The target, a BrnT family toxin from Actinomycetes: MGFEWPDWAIAHLVGVEPSEVRQVLAASRRWPRPAFDGQVAVLTVWGRTTAGRPLIVVTRQRDDWTWVIIGARALRAEELAQFEEWESGNTA

The starting design, a minibinder of 68 residues: MSPIERHVRDLRRRPRLMAEYAAAIAETLRQAGEPAYTLDEWLAMSDAELVAELEEYFRKHGPRFPLR

This is the structural model for those sequences.
Amino acid sequence: MGFEWPDWAIAHLVGVEPSEVRQVLAASRRWPRPAFDGQVAVLTVWGRTTAGRPLIVVTRQRDDWTWVIIGARALRAEELAQFEEWESGNTA
Amino acid sequence: MSPIERHVRDLRRRPRLMAEYAAAIAETLRQAGEPAYTLDEWLAMSDAELVAELEEYFRKHGPRFPLR
């Protein structure tokens, strides 16, 4: 699986470094969540960096083998609570 | 054709994406204590049924984070 990094996507990293995005995408534990804004379907990926920082990375599939990074940011408090619930439930 | 109908047509042509969607949605539904369809069950749905299921998922469970 390959990831593409358009130059404009780096501008959509809000308080997040590209290395942090790569860490989330490479992690063994990730929570992919399809999302739809009424026009465009994207795949969001919730996960932690190596340092444990919880992020949401937004991707869109270009083809069956290639994902385009669209943006990323840290999880908000309500998102973090949901993510932590998922992390704890994943042991069951 | 609506945007979500187009998305379903794309999923039919992209078996790896379809499998990824089925697994990701099942994980969210399991987290919520709701029953989930297997990949085989998704593949057996008509396009109209799949549109309805995706619309329900996006409405109830989709992250509220538009990029635009």

The site centres on a target strand running from Trp31 to Phe36. Binder helices gather around the target's Pro34 and Phe36 and reach its Trp86, while the binder's tail lies across neighbouring strands. Every structure and binding outcome here comes from a computer prediction, and none is measured. The starting design is our first current lead.

Problem. Binder Ile25, in helix 2, rests on target Pro34. Would a variant with phenylalanine in place of Ile25 bind less well than the current lead?

Solution. Yes, far less well, by prediction. No reliable bound arrangement emerges, perhaps because the ring is too bulky for the space beside Pro34. Isoleucine stays.

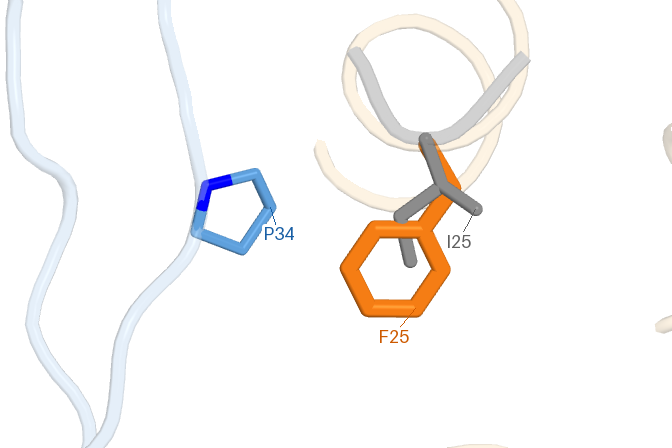
Phenylalanine (orange, the new side chain) in place of Ile25 (gray, the old), beside target Pro34 (blue). Dashes in these pictures mark polar contacts in a single prediction; the discussion ignores those that don't recur across predictions.

Problem. Binder Leu17, in helix 2, touches target Gln61 and Trp67. Good or bad for binding: arginine in place of Leu17?

Solution. Good, the prediction says, and this becomes the current lead. Arginine keeps both contacts and adds packing and hydrogen bonds with target Asp64 and Trp65, although binder Arg68 loses its salt bridge to target Asp37. A long chain with a charged tip probably suits this mixed aromatic and acidic patch.

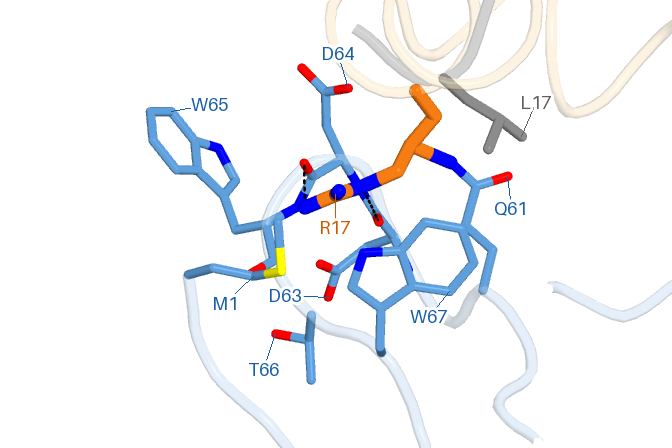
Arginine in place of Leu17, with target Gln61, Asp64, Trp65 and Trp67.

Problem. Binder Ile25 touches target Pro34, and binder Phe58, in helix 4, covers target Pro34, Ala35 and Phe36. Would I regret ordering leucine in place of both?

Solution. Probably; predicted binding gets much worse. The binder finds no dependable placement, suggesting that side-chain shape matters here, though either change could be responsible.

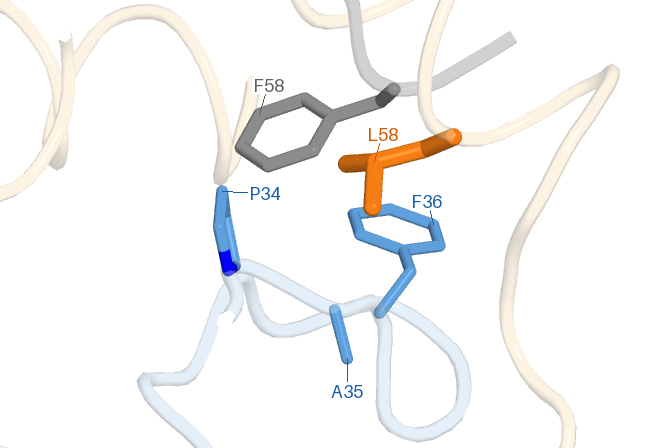
Leucine in place of Phe58, with target Pro34, Ala35 and Phe36.

Problem. Take phenylalanine in place of Glu20, which grazes target Met1 and Trp67 from helix 2, and valine in place of Ile25, on target Pro34. Would this variant bind less well?

Solution. No, it is predicted to bind better, and both changes enter the current lead. Binder Phe20 lies against target Pro32 and Leu43, Val25 keeps the Pro34 contact, and binder Thr28 gains a hydrogen bond to target Arg33. Covering more nonpolar surface plausibly helps.

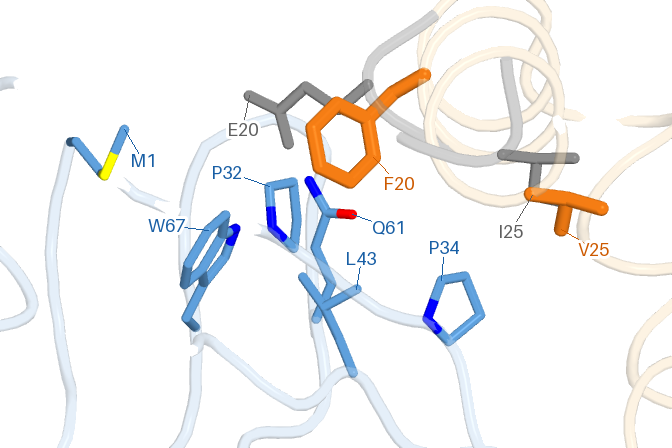
Phenylalanine in place of Glu20 and valine in place of Ile25, with target Pro32, Pro34 and Leu43.

Problem. Binder Glu27 hydrogen-bonds to target Trp86. In the tail, Gly62 brushes target Pro34, while Pro66 touches target Thr44 and Val58 and bonds through its backbone to target Arg73. Good or bad: glutamine in place of Glu27, leucine in place of Gly62 and isoleucine in place of Pro66?

Solution. Bad, with a large predicted loss. Leucine reaches target Arg33 and Ala35, but the Trp86 hydrogen bond disappears and isoleucine makes no lasting contact. The tail may be displaced.

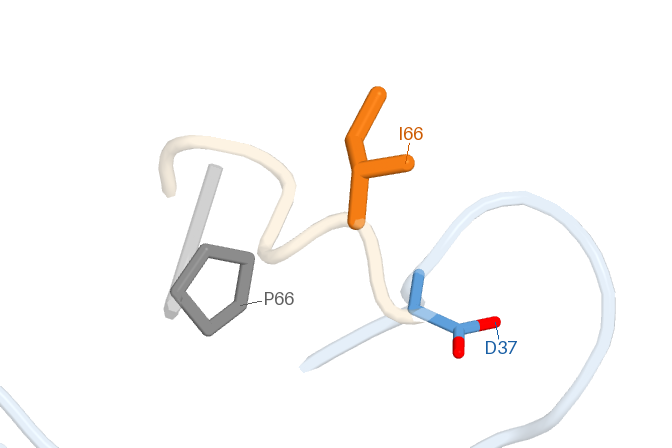
Isoleucine in place of Pro66 near target Asp37, with the old binder laid onto the new pose.

Problem. Binder Tyr21, Ala24 and Phe58 all touch target Pro34. Would I regret ordering asparagine in place of Tyr21, methionine in place of Ala24 and tryptophan in place of Phe58?

Solution. Probably; modelled binding is far worse, with no convincing complex. Resizing three neighbours of one proline likely spoils the fit.

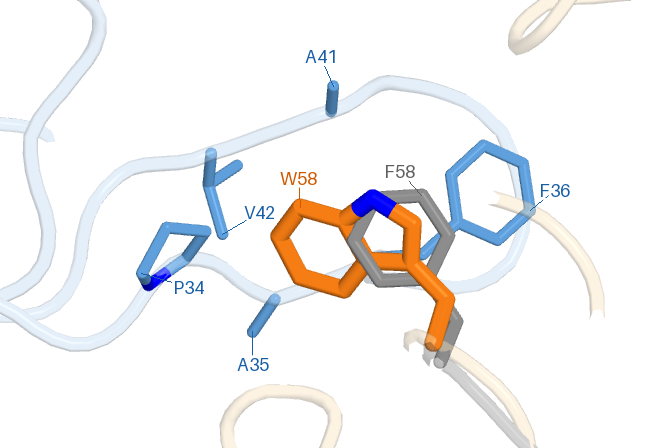
Tryptophan in place of Phe58, laid onto the earlier design's pose, with target Pro34, Ala35 and Phe36.

Problem. Binder Phe20 covers target Pro32 and Leu43. Would valine in place of Phe20 weaken binding?

Solution. Yes, greatly, in the prediction. Valine loses Pro32 and scarcely reaches Leu43, and the tail's contacts shift too. This single change suggests that the position needs reach as well as nonpolar character.

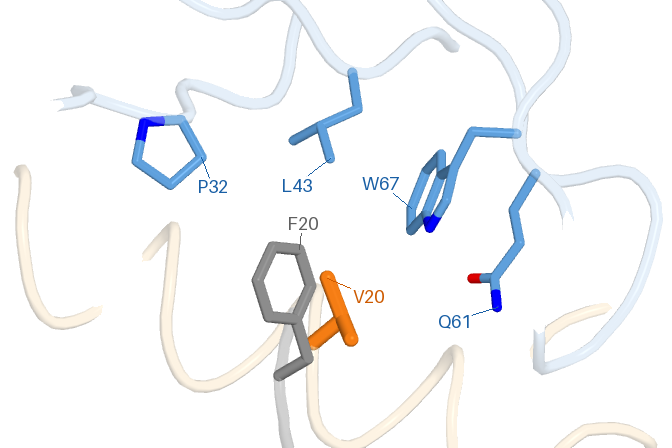
Valine in place of Phe20, with target Pro32 and Leu43.

Problem. Binder Tyr21 sits on target Pro34, binder Glu56 has no lasting target contact, and the tail's Arg64 bonds through its backbone to target Arg76. Good or bad: phenylalanine in place of Tyr21, arginine in place of Glu56 and serine in place of Arg64?

Solution. Very bad for predicted binding. Phenylalanine still meets Pro34, but neither of the other new residues holds the target, and binder Phe65 loses its bond to target Arg73. A loosened tail may contribute.

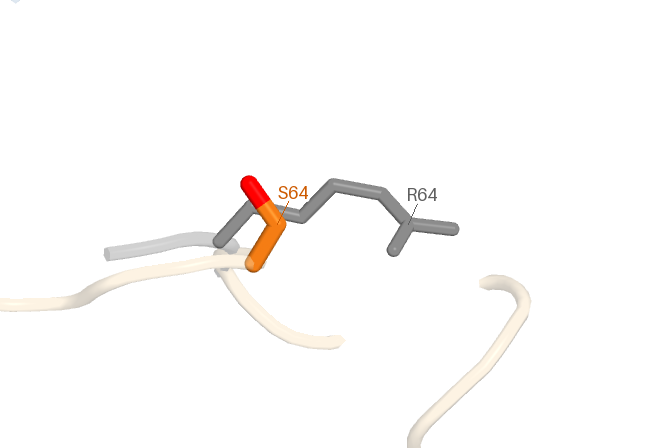
Serine in place of Arg64, with no target residue near enough to draw.

Problem. Binder Ile4, in helix 1, touches target Phe36, while binder Met18 has no regular target partner. Would I regret ordering leucine in place of Ile4 and tyrosine in place of Met18?

Solution. Probably; computed binding gets worse. Leucine only skims Phe36 in this variant and tyrosine adds no contact, but we cannot separate their effects.

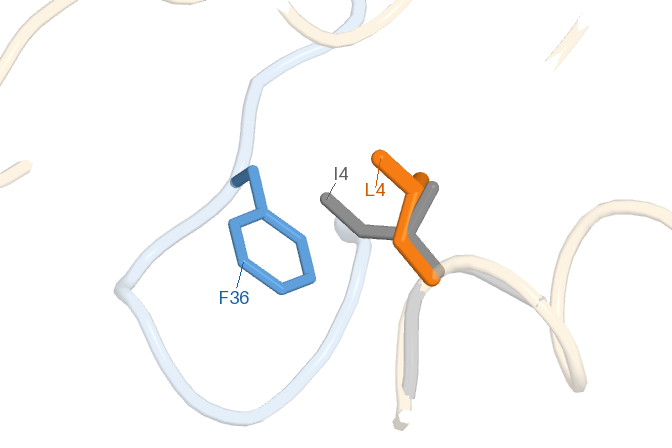
Leucine in place of Ile4, with target Phe36.

Problem. Consider leucine in place of Ile4, on target Phe36; alanine in place of Gly62, near target Pro34; and serine in place of Pro66, on target Thr44, Val58 and Arg73. Would this variant bind less well?

Solution. No, better binding is predicted, and all three changes join the current lead. Leucine meets Phe36, alanine makes only light contact, and the serine backbone bonds to target Arg73 and Arg76. Binder Phe65 gains target Ala35, Phe36 and Asp37, so the tail may be settling more snugly.

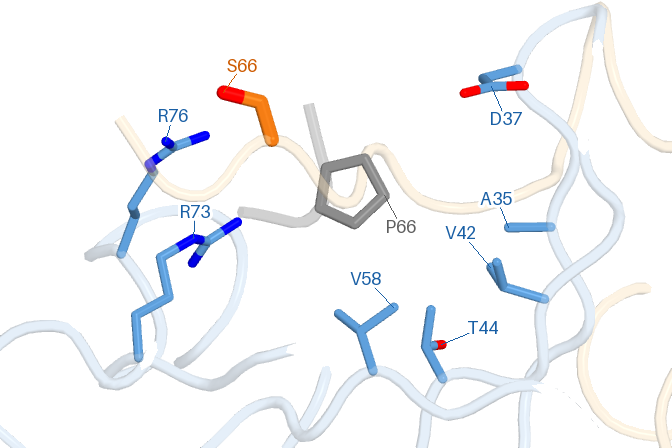
Serine in place of Pro66, with target Thr44, Val58, Arg73 and Arg76.

Problem. Binder Ala62 grazes target Pro34 and Ala35, and binder Ser66 bonds to target Arg73 and Arg76. Good or bad: isoleucine in place of Ala62 and proline in place of Ser66?

Solution. Bad, by a wide predicted margin. Isoleucine presses on target Arg33 and Ala35, proline keeps only the Arg73 bond, and binder Pro3 and Ala24 lose packing. A bulkier, stiffer tail may disturb how the helices sit.

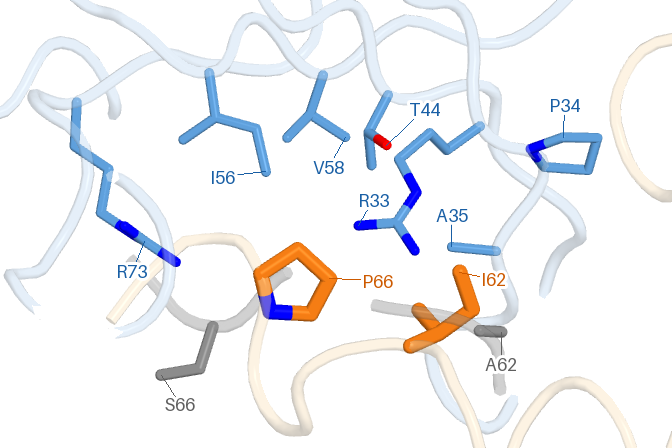
Isoleucine in place of Ala62 and proline in place of Ser66, with target Arg33, Ala35 and Arg73.

Problem. Would I regret ordering phenylalanine in place of Tyr21, on target Pro34, with proline in place of Ser66, bonded to target Arg73 and Arg76?

Solution. Probably; expected binding falls sharply. Phenylalanine retains Pro34, while proline touches target Thr44 but again lacks the Arg76 bond. That loss or the missing tyrosine hydroxyl could matter.

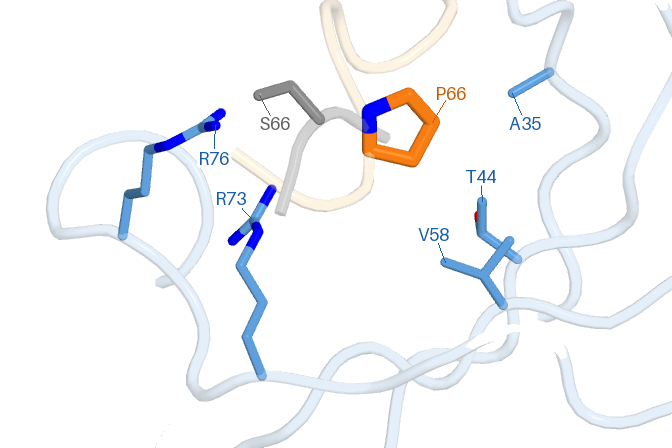
Proline in place of Ser66, with target Thr44, Arg73 and Arg76.

Problem. Binder Glu27 bonds to target Trp86. In the tail, Pro63 nestles against target Arg33, Ala35 and Trp46, and Arg64 makes only glancing contacts. Would tryptophan in place of both Glu27 and Pro63, with tyrosine in place of Arg64, weaken binding?

Solution. Yes, severely, by prediction. No trustworthy placement appears, possibly because three large rings cannot be accommodated.

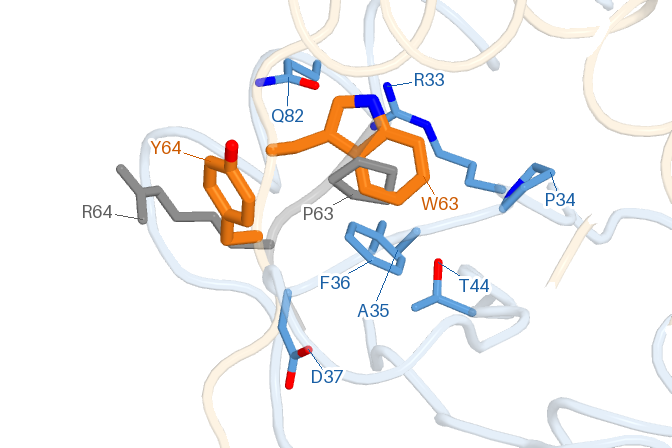
Tryptophan in place of Pro63 and tyrosine in place of Arg64, with target Arg33, Ala35 and Thr44.

Problem. The tail's Phe65 contacts target Ala35, Phe36, Asp37, Val42, Thr44 and Val58, and its Leu67 covers target Gly71 and Ala72. Good or bad: leucine in place of Phe65 and threonine in place of Leu67?

Solution. Bad; computed binding is much poorer. Leucine keeps only Ala35, Asp37 and Val42, and threonine merely brushes target Arg76. The smaller side chains probably anchor the tail less well.

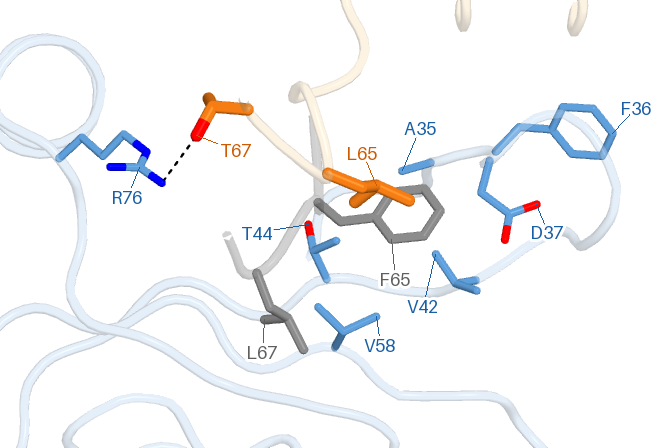
Leucine in place of Phe65 and threonine in place of Leu67, with target Ala35, Val42, Val58 and Arg76.

Problem. Would I regret ordering tyrosine in place of Phe20, on target Pro32 and Leu43, with glutamate in place of Phe58, on target Pro34, Ala35 and Phe36?

Solution. Probably; predicted binding gets worse. Tyrosine keeps both partners and adds target Trp67, whereas glutamate holds only Phe36. A charge on this nonpolar patch seems the likelier cause, though it is not tested alone.

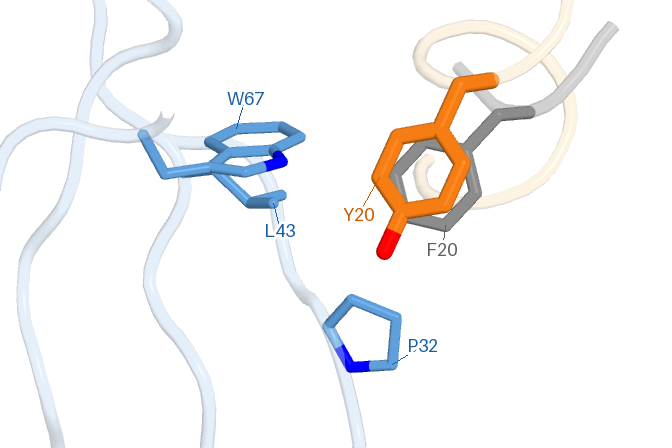
Tyrosine in place of Phe20, with target Pro32, Leu43 and Trp67.

Problem. Binder Tyr57, in helix 4, leans on target Pro34 and hydrogen-bonds to its backbone. Would a variant with glutamine in place of Tyr57 bind less well?

Solution. Yes, far less well as modelled, with no reliable complex. Glutamine can donate a hydrogen bond, but presumably lacks the ring's reach and packing surface.

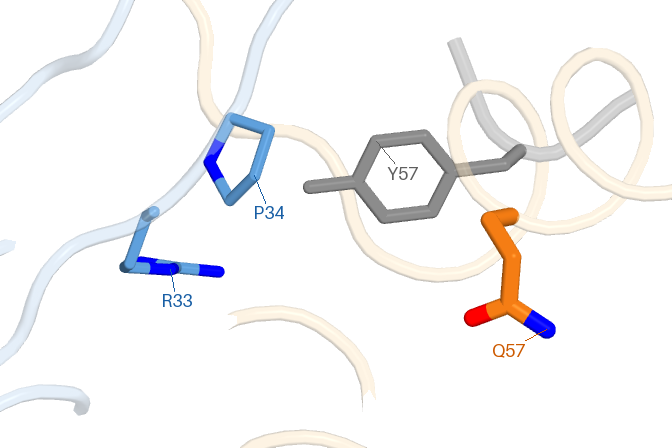
Glutamine in place of Tyr57, with target Arg33 and Pro34.

Problem. Binder Leu4 touches target Phe36. Good or bad for binding: tyrosine in place of Leu4?

Solution. Bad, according to the prediction. Tyrosine still touches Phe36, so the contacts do not explain the decline.

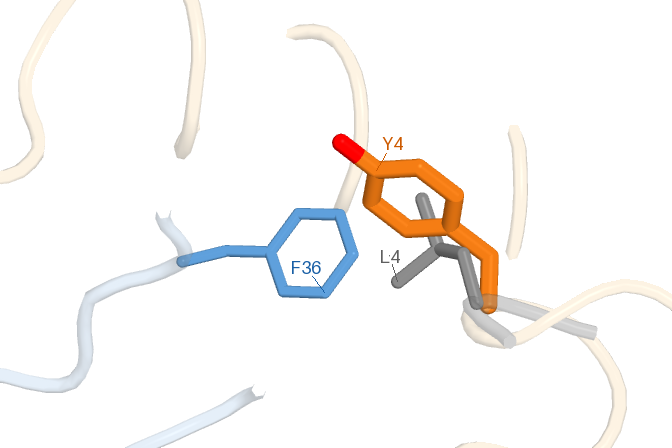
Tyrosine in place of Leu4, with target Phe36.

Problem. Take tryptophan in place of Ala24, on target Pro32 and Pro34; aspartate in place of Thr28, bonded to target Arg33; and glutamate in place of Ser66, bonded to target Arg73 and Arg76. Would I regret this order?

Solution. Probably; predicted binding drops steeply. Aspartate forms a salt bridge with Arg33 and glutamate keeps the backbone bonds. Tryptophan spreads onto target Leu43 and Trp67, but binder Phe20 loses Pro32 and Leu43, suggesting that one ring crowds out the other.

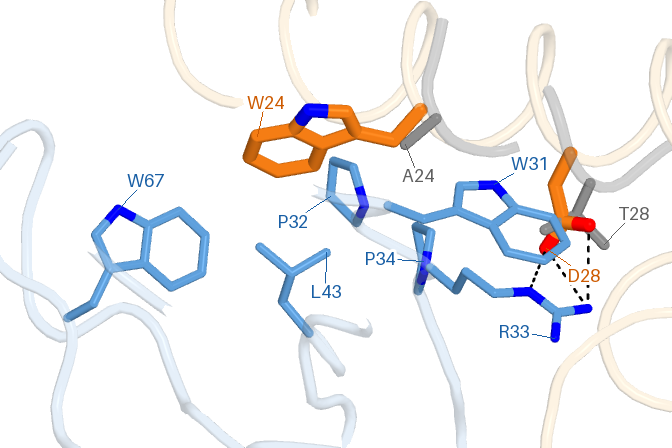
Tryptophan in place of Ala24 and aspartate in place of Thr28, with target Pro32, Arg33, Pro34 and Leu43.

Problem. Consider glutamine in place of Phe20, on target Pro32 and Leu43; glutamate in place of Gln31, on target Trp31 and Trp86; and isoleucine in place of Leu67, on target Gly71 and Ala72. Would this variant bind less well?

Solution. Yes, much less well, by prediction. Glutamate keeps both tryptophans and isoleucine adds target His12 and Val14, but glutamine only grazes target Trp67. Uncovering Pro32 and Leu43 is a likely cause, as with valine earlier.

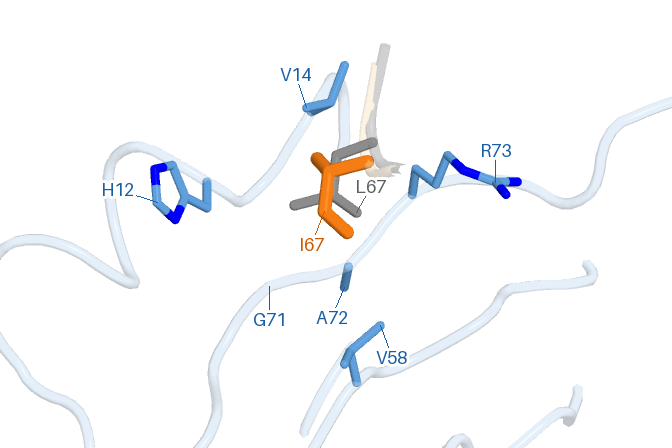
Isoleucine in place of Leu67, with target His12, Val14, Gly71 and Ala72.

The best design overall carries Leu4, Arg17, Phe20, Val25, Ala62 and Ser66. It is predicted to bind far better than the start, through a confidently modelled interface.

Its sequence: MSPLERHVRDLRRRPRRMAFYAAAVAETLRQAGEPAYTLDEWLAMSDAELVAELEEYFRKHAPRFSLR

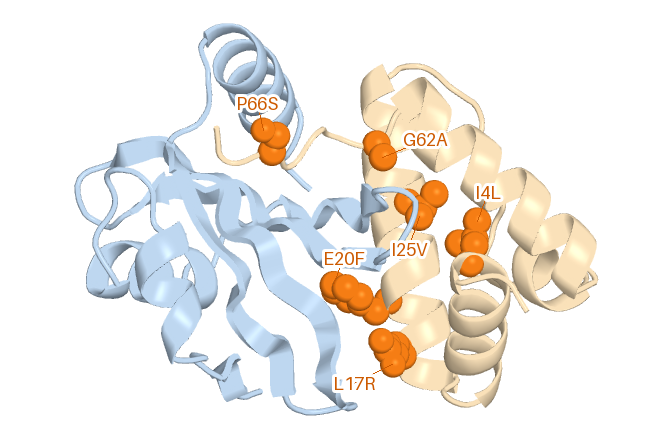
The final complex, with the target pale blue, the binder pale orange and side chains that differ from the start as orange spheres.

What does this target want from a binder? The predictions favor close nonpolar packing along its strand from Pro32 to Phe36. Single changes give the clearest evidence: a ring at binder position 20 to cover target Pro32 and Leu43, tyrosine at 57 to pack and hydrogen-bond at target Pro34, and modest aliphatic side chains at 4 and 25. They also support arginine at 17, facing the target's Gln61 region.

Combined changes suggest, less firmly, keeping binder Tyr21 and Phe58, small residues at 24 and 62, and Glu27 bonded to target Trp86. In the tail, the predictions favor Pro63, Phe65 and Leu67 for packing, with the Ser66 backbone meeting target Arg73 and Arg76. They disfavor extra bulk around target Pro34, shrinking the binder's aromatic anchors, and new contacts that displace existing ones.